Researcher: The target is a bacterial RelE/ParE family toxin from a type II toxin-antitoxin system. The site spans a helical surface and neighbouring strands, and the binder is a nanobody.

Target sequence: MKIVWTRLALEDLNHAYEYIATNNPDAALDTIERIENAINRLLQYPEMGRLGKVAGTRELVVIDTPFIVPYRVRGDRLEILAVIHGARKWPEGF

Starting nanobody: QVQLVESGGGMVQPGGSLRLSCAASGFIFLIYLMSWVRRAPGKGPEWVSDISQSGKQIYYADSVKGRFTISRDNAKNTLYLQMNSLKPEDTALYYCVKQDDADDPDLGSWGQGTQVTVSS

Here is the predicted structure of the unmutated complex.
């Protein structure tokens, strides 16, 4: 199974990094690493995320961060759909 | 502006080794998946290898598996390809690619390439 990232998810990750790094570059790096590590655990446990708001998706809560990662499994691909700050408005679709 | 600058190509005999480097700038390197892609004379692009943001997920084309090793140094914004046991069929222009969307691989940013020539 291979992790793949949508353009929206990469843009979200870029914005999250830039927002945090403005005040604390070390915290920004730590946050990106926590997000990737949590996503990598989905390779072993693809159903560990809660059922998502969009049909056919799940949501991974990234422990010790404010971020939630919508994802879905299609075939041999684990698709990272977004990286959302928990206080932000949810995307209407993926 | 996104810049990807490959280096380390050259001429080598079969069985030899080369290490390619790609210096990245103009974007936050550590958040993007990176690829090596090669183009042999008279042929279209051939995917070689992918590496995830931290380097924890790595994939190779069957034609290079066991001989090539992709790596990255996020502190130096540099992507690497160690090529061992080189064969004449590895002769190609090797490109560093920043992946922008898994659903549209044509949207990636590409470097200018570095030539690898394997011949006796």
């Amino acid at each position: 199974m291979k992790i793949v990232w949508t353009r929206l998810a990469l843009e979200d990750l870029n914005h999250a990094y830039e927002y945090i790094a403005t005040n604390n570059p070390d915290a920004a790096l730590d946050t990106i690493e926590r997000i990737e590590n949590a996503i990598n655990r989905l390779l072993q446990y693809p159903e560990m995320g809660r059922l998502g708001k969009v049909a056919g998706t799940r949501e991974l809560v990234v422990i010790d961060t404010p971020f939630i990662v919508p994802y879905r499994v299609r075939g041999d691909r684990l698709e990272i759909l977004a990286v959302i700050h928990g206080a932000r408005k949810w995307p209407e679709g993926f | 502006q996104v810049q990807l600058v490959e280096s380390g190509g050259g001429m080598v005999q079969p069985g030899g080794s080369l290490r390619l480097s790609c210096a990245a700038s103009g974007f936050i390197f550590l958040i993007y998946l990176m690829s090596w892609v090669r183009r042999a004379p008279g042929k279209g692009p051939e995917w070689v290898s992918d590496i995830s943001q931290s380097g924890k997920q790595i994939y190779y084309a069957d034609s290079v598996k066991g001989r090539f090793t992709i790596s990255r140094d996020n502190a130096k914004n540099t992507l690497y390809l160690q090529m061992n046991s080189l064969k004449p069929e590895d002769t190609a222009l090797y490109y560093c690619v920043k992946q922008d969307d898994a659903d549209d691989p044509d949207l990636g940013s590409w470097g200018q390439g570095t030539q690898v020539t394997v011949s006796s």

Modeller: All structures and changes in binding here are computed, and none is confirmed by experiment. Numbering runs sequentially along each chain, without an antibody scheme, and mutations are always in the binder.

Researcher: Each design is compared with the best so far, the incumbent. What does L30I/S52M/Y59I do to the starting nanobody?

Modeller: Predicted binding is reduced. Originally, L30 in CDR1 rests against target Y17, L29 and I32, while in CDR2, S52 hydrogen-bonds to target E36 and Y59 lies against target K2. Methionine cannot replace serine's hydroxyl, but the design has no reliable pose, and no single mutation can be blamed.

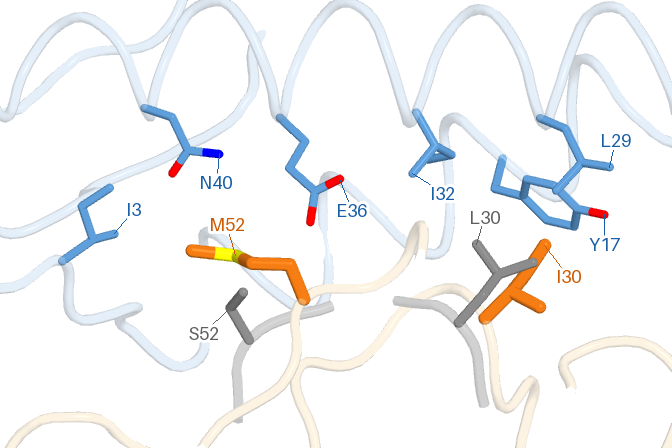
L30I and S52M near target Y17, L29, I32 and E36, with old side chains gray, new ones orange and target residues blue. Only one of the repeated predictions is pictured each time, with dashes for its possible hydrogen bonds; the text goes by what most predictions agree on, which may be fewer bonds.

Researcher: What about D50I, in CDR2?

Modeller: It greatly reduces predicted binding. The aspartate forms a salt bridge with target K2. The new arrangement is uncertain, but isoleucine has no charge to offer the lysine, which probably explains the loss.

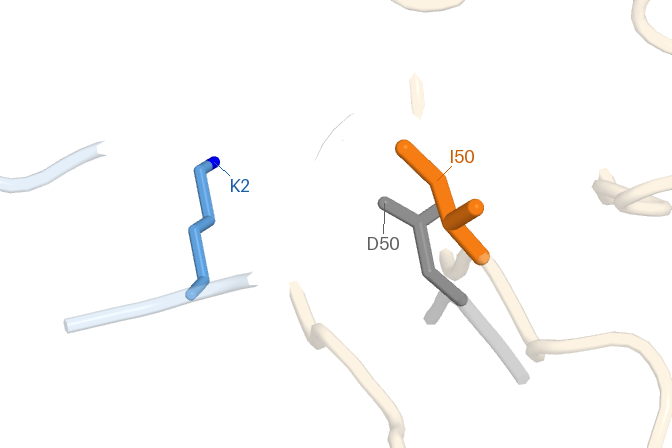
D50I beside target K2.

Researcher: And I28N/D50W/D100Q?

Modeller: Predicted binding is again sharply reduced, with no dependable pose. In the incumbent, binder I28 touches target Y17 and E18, while D100 in CDR3 only grazes target R7 and L10. Losing the salt bridge at position 50 fits the previous result, though the other mutations may contribute.

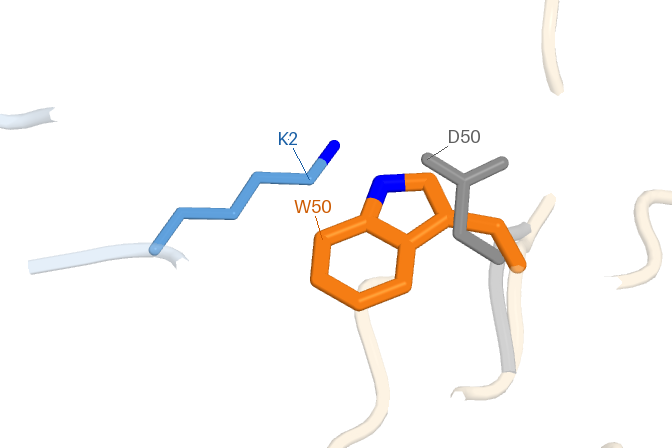
D50W near target K2, with the variant laid onto the earlier design's pose.

Researcher: How does D101E fare in CDR3?

Modeller: It reduces predicted binding. The aspartate sits against target R7. Glutamate keeps the charge but adds a carbon, so reach may matter here, although its contacts cannot be placed with confidence.

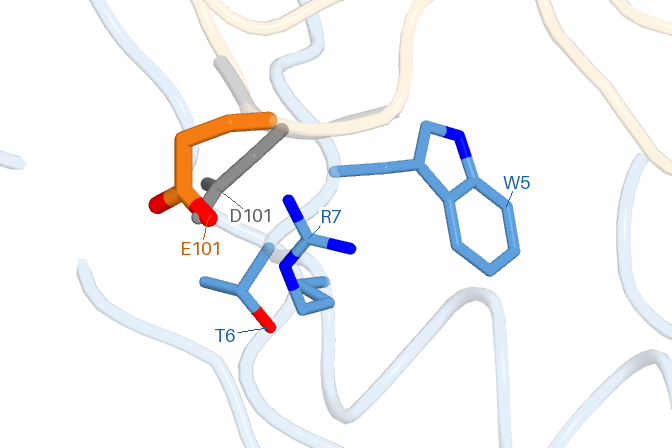
D101E with target W5, T6 and R7.

Researcher: What happens with L107A, also in CDR3?

Modeller: Predicted binding is improved, and this design becomes the incumbent. Neither leucine nor alanine makes lasting contact with the target, but binder D101 gains a hydrogen bond to the backbone of target R7. The smaller side chain may act indirectly, letting the loop settle differently.

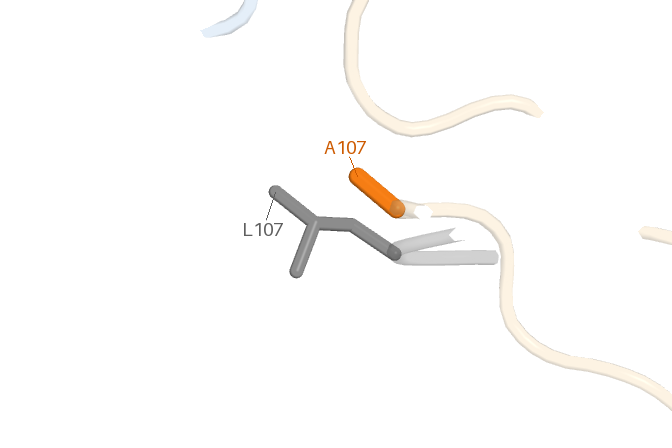
L107A, with no target residue close enough to be drawn.

Researcher: With L107A carried forward, what does S54A do?

Modeller: Predicted binding is reduced. This CDR2 serine hydrogen-bonds to target E36 through both backbone and side chain, and alanine keeps only the backbone bond. Binder K56 gains contacts with target E36, and binder Q57 with target I3, but these apparently do not make up for the hydroxyl.

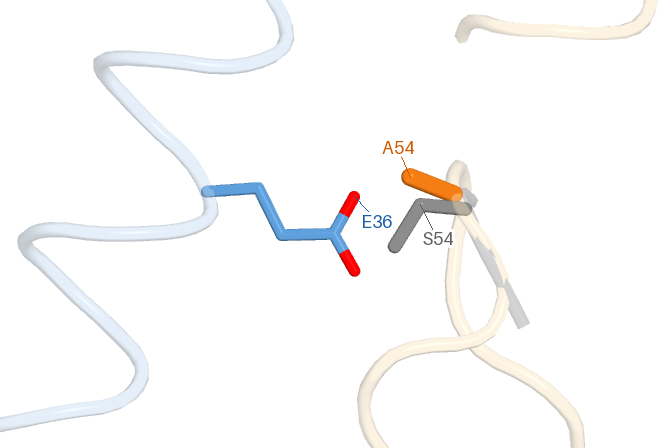
S54A beside target E36.

Researcher: And L30K, in CDR1?

Modeller: That design shows a large reduction in predicted binding and has no trustworthy pose. The leucine lies on the largely nonpolar patch of target Y17, L29 and I32, where burying a lysine's charge would probably be costly.

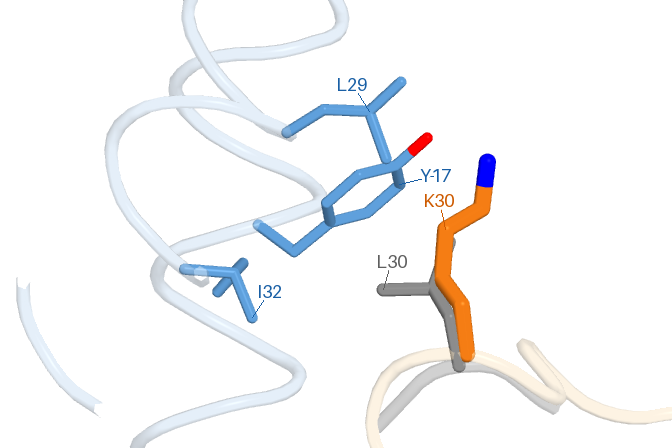
L30K with target Y17, L29 and I32.

Researcher: What comes of I31L/L33F/Y59Q?

Modeller: Predicted binding is improved, so all three enter the incumbent. In CDR1, L31 keeps the isoleucine's contacts with target L13, N14 and Y17 and adds target I32, which binder L30 gives up. Binder F33 retains target W5 and also reaches I3, while binder Q59 still meets target K2. Binder Y32 gains a hydrogen bond to target N14. Fuller nonpolar packing is a plausible cause, but this comparison cannot separate the mutations.

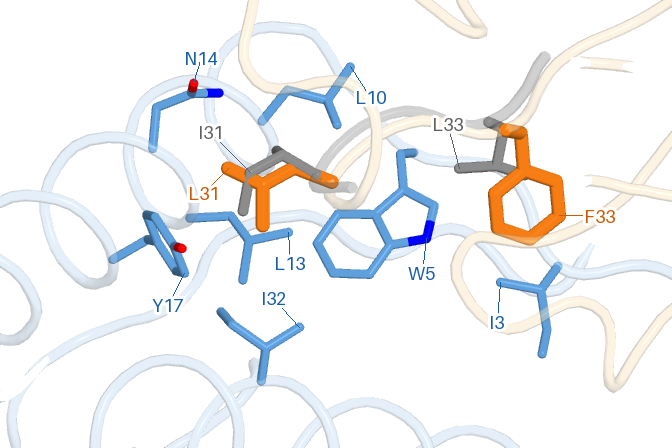
I31L and L33F among target I3, W5, L13, N14, Y17 and I32.

Researcher: How does I28M/L31Q/D101Q compare with that?

Modeller: Predicted binding is greatly reduced. The design alters the residue touching target Y17 and E18, puts a polar amide at the leucine's mostly nonpolar site, and removes the charge beside target R7. Any of these could matter, and the pose is too uncertain to say which.

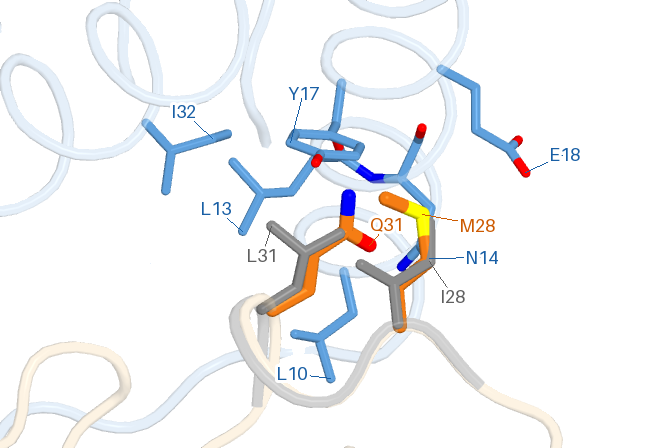
L31Q and I28M near target L13, N14, Y17, E18 and I32, with the variant laid onto the earlier design's pose.

Researcher: And L31W/D100L/D101E?

Modeller: Here too predicted binding is much reduced, and no clear pose emerges. Tryptophan may be too bulky for the leucine's place among target L13, N14, Y17 and I32. However, D101E is already unfavorable alone in the starting design, and D100L removes a charge near target R7, so the cause may be shared.

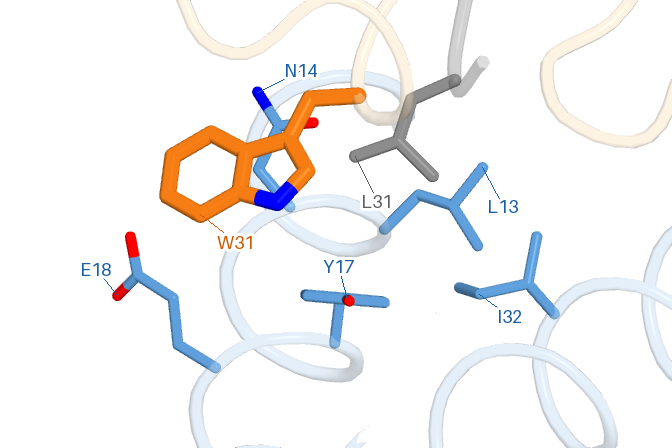
L31W with target L13, N14, Y17, E18 and I32.

Researcher: What about Q59Y, which restores the starting residue?

Modeller: It improves predicted binding and joins the incumbent. Both residues lie against target K2, but with tyrosine present, binder D50 also packs against that lysine. The ring may support the lysine's long side chain better. This points to I31L/L33F as the source of the earlier gain, achieved despite Y59Q.

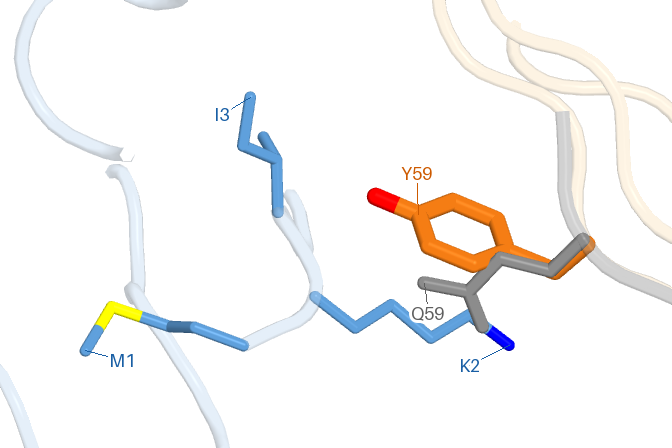
Q59Y with target M1, K2 and I3.

Researcher: From there, what does L30G do?

Modeller: Predicted binding is reduced. The leucine's contact with target L29 disappears, and binder I28 loses target E18. Glycine removes nonpolar surface and may also loosen CDR1.

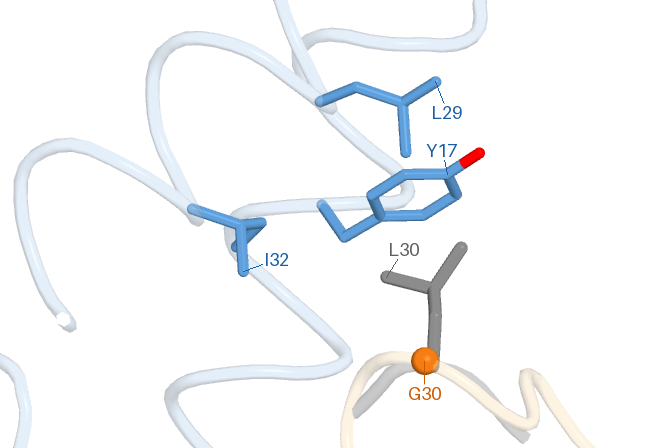
L30G near target Y17, L29 and I32.

Researcher: And its neighbour, L31A?

Modeller: The reduction in predicted binding is large. There is no reliable pose to inspect, but a methyl group is presumably too small to span target L13, N14, Y17 and I32 as leucine does.

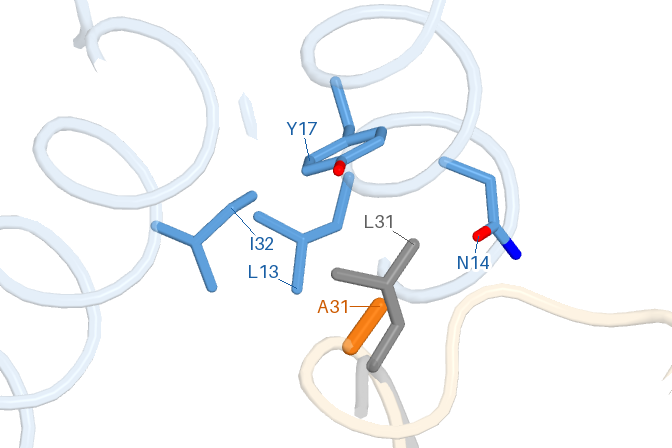
L31A with target L13, N14, Y17 and I32.

Researcher: How does S54N fare?

Modeller: It reduces predicted binding. Asparagine keeps both kinds of hydrogen bond to target E36, packs against it, and adds a bond to target N37. Binder Q53 also gains contact with target E36. These contacts do not explain the loss.

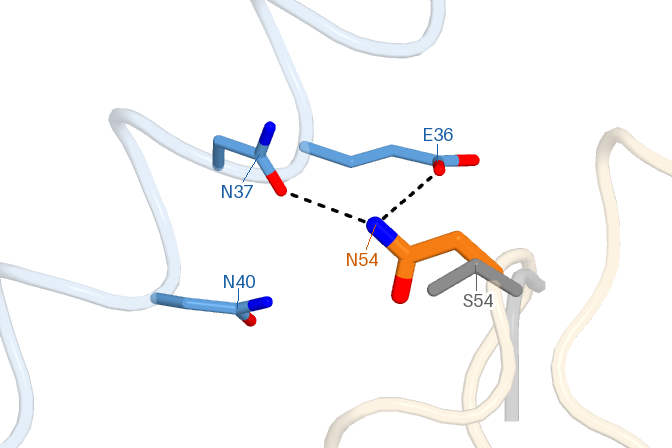
S54N beside target E36, N37 and N40.

Researcher: What about L31V?

Modeller: Predicted binding is strongly reduced. Valine still touches target L13 and N14 but misses Y17 and I32, although binder L30 regains the latter. Binder F33 loses target I3, binder D50 loses its packing against target K2, and binder D101 loses its bond to the target R7 backbone. The shorter side chain seems to unsettle the wider interface.

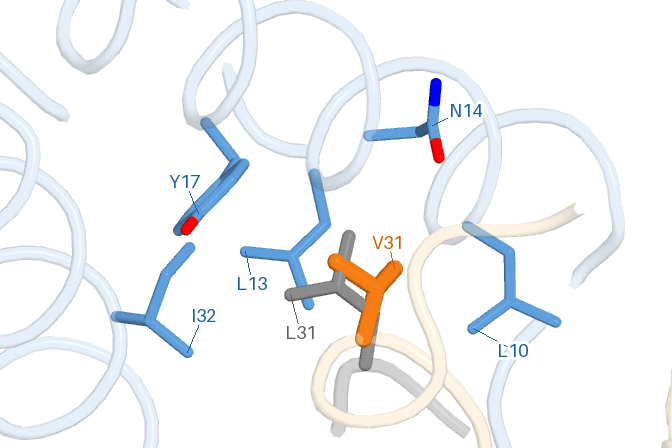
L31V among target L10, L13, N14, Y17 and I32.

Researcher: And D101T?

Modeller: This mutation greatly reduces predicted binding. Aspartate rests against target R7 and bonds to its backbone, whereas threonine only brushes target W5, T6, R7 and L10. Binder Q53 also loses target W5. Together with D101E, this suggests that both the carboxylate and its short reach matter.

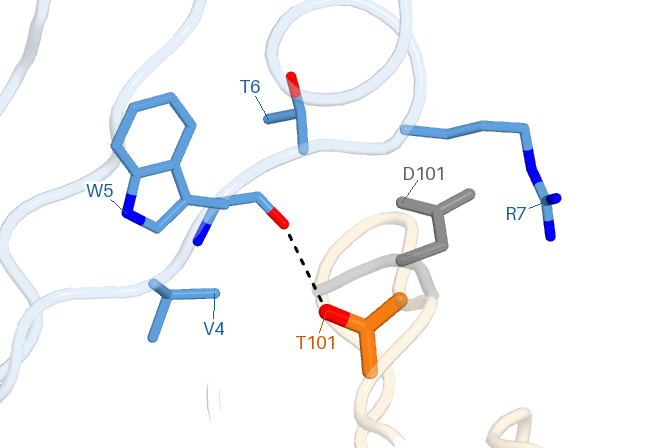
D101T with target V4, W5, T6 and R7.

Researcher: What does F33L/K56R/D103G do?

Modeller: Predicted binding is sharply reduced. Phenylalanine covers target I3 and W5, while leucine hardly reaches I3. Arginine keeps the lysine's hydrogen bond to target N37. Glycine removes a negative charge close to target E79, which might be expected to help, but makes no lasting contact. Binder A102 loses its backbone bond to target R77, while binder Y59 gains a bond to the target M1 backbone. Lost aromatic packing and a looser CDR3 are both possible causes.

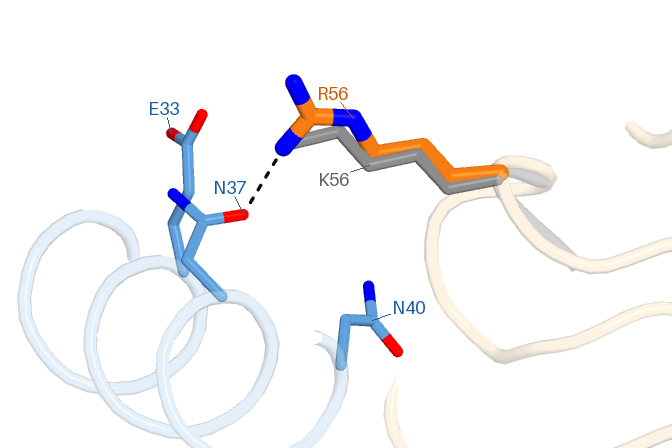
K56R near target E33, N37 and N40.

Researcher: Which design is best overall?

Modeller: It is the incumbent reached with Q59Y. It differs from the start by I31L/L33F/L107A, with greatly improved predicted binding and a confidently modelled interface.

Final nanobody: QVQLVESGGGMVQPGGSLRLSCAASGFIFLLYFMSWVRRAPGKGPEWVSDISQSGKQIYYADSVKGRFTISRDNAKNTLYLQMNSLKPEDTALYYCVKQDDADDPDAGSWGQGTQVTVSS

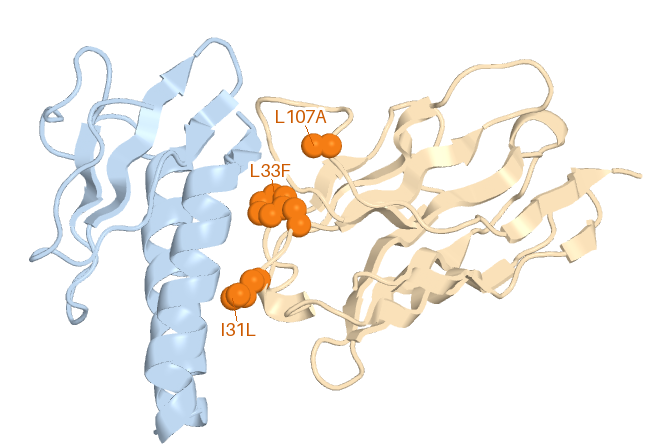
The whole final complex, with the target pale blue, the binder pale orange and side chains that differ from the start as orange spheres.

Researcher: So what does this target want from a binder?

Modeller: The predictions favor nonpolar CDR1 side chains fitted to the target helices: leucine at 31, reaching target Y17 and I32, and leucine at 30, against target L29. Phenylalanine at 33 covers target I3 and W5, although its benefit is never isolated.

In CDR2, they favor D50 and Y59 around target K2, and serines at 52 and 54 bonding to target E36, with direct evidence for 54. In CDR3, they favor aspartate at 101 beside target R7 and alanine at 107, away from the interface, while binder A102 pairs its backbone with that of target W5.

They disfavor shrinking position 31, placing lysine or glycine at 30, removing the charge at 50, and replacing binder S54 or D101, even with a similar residue.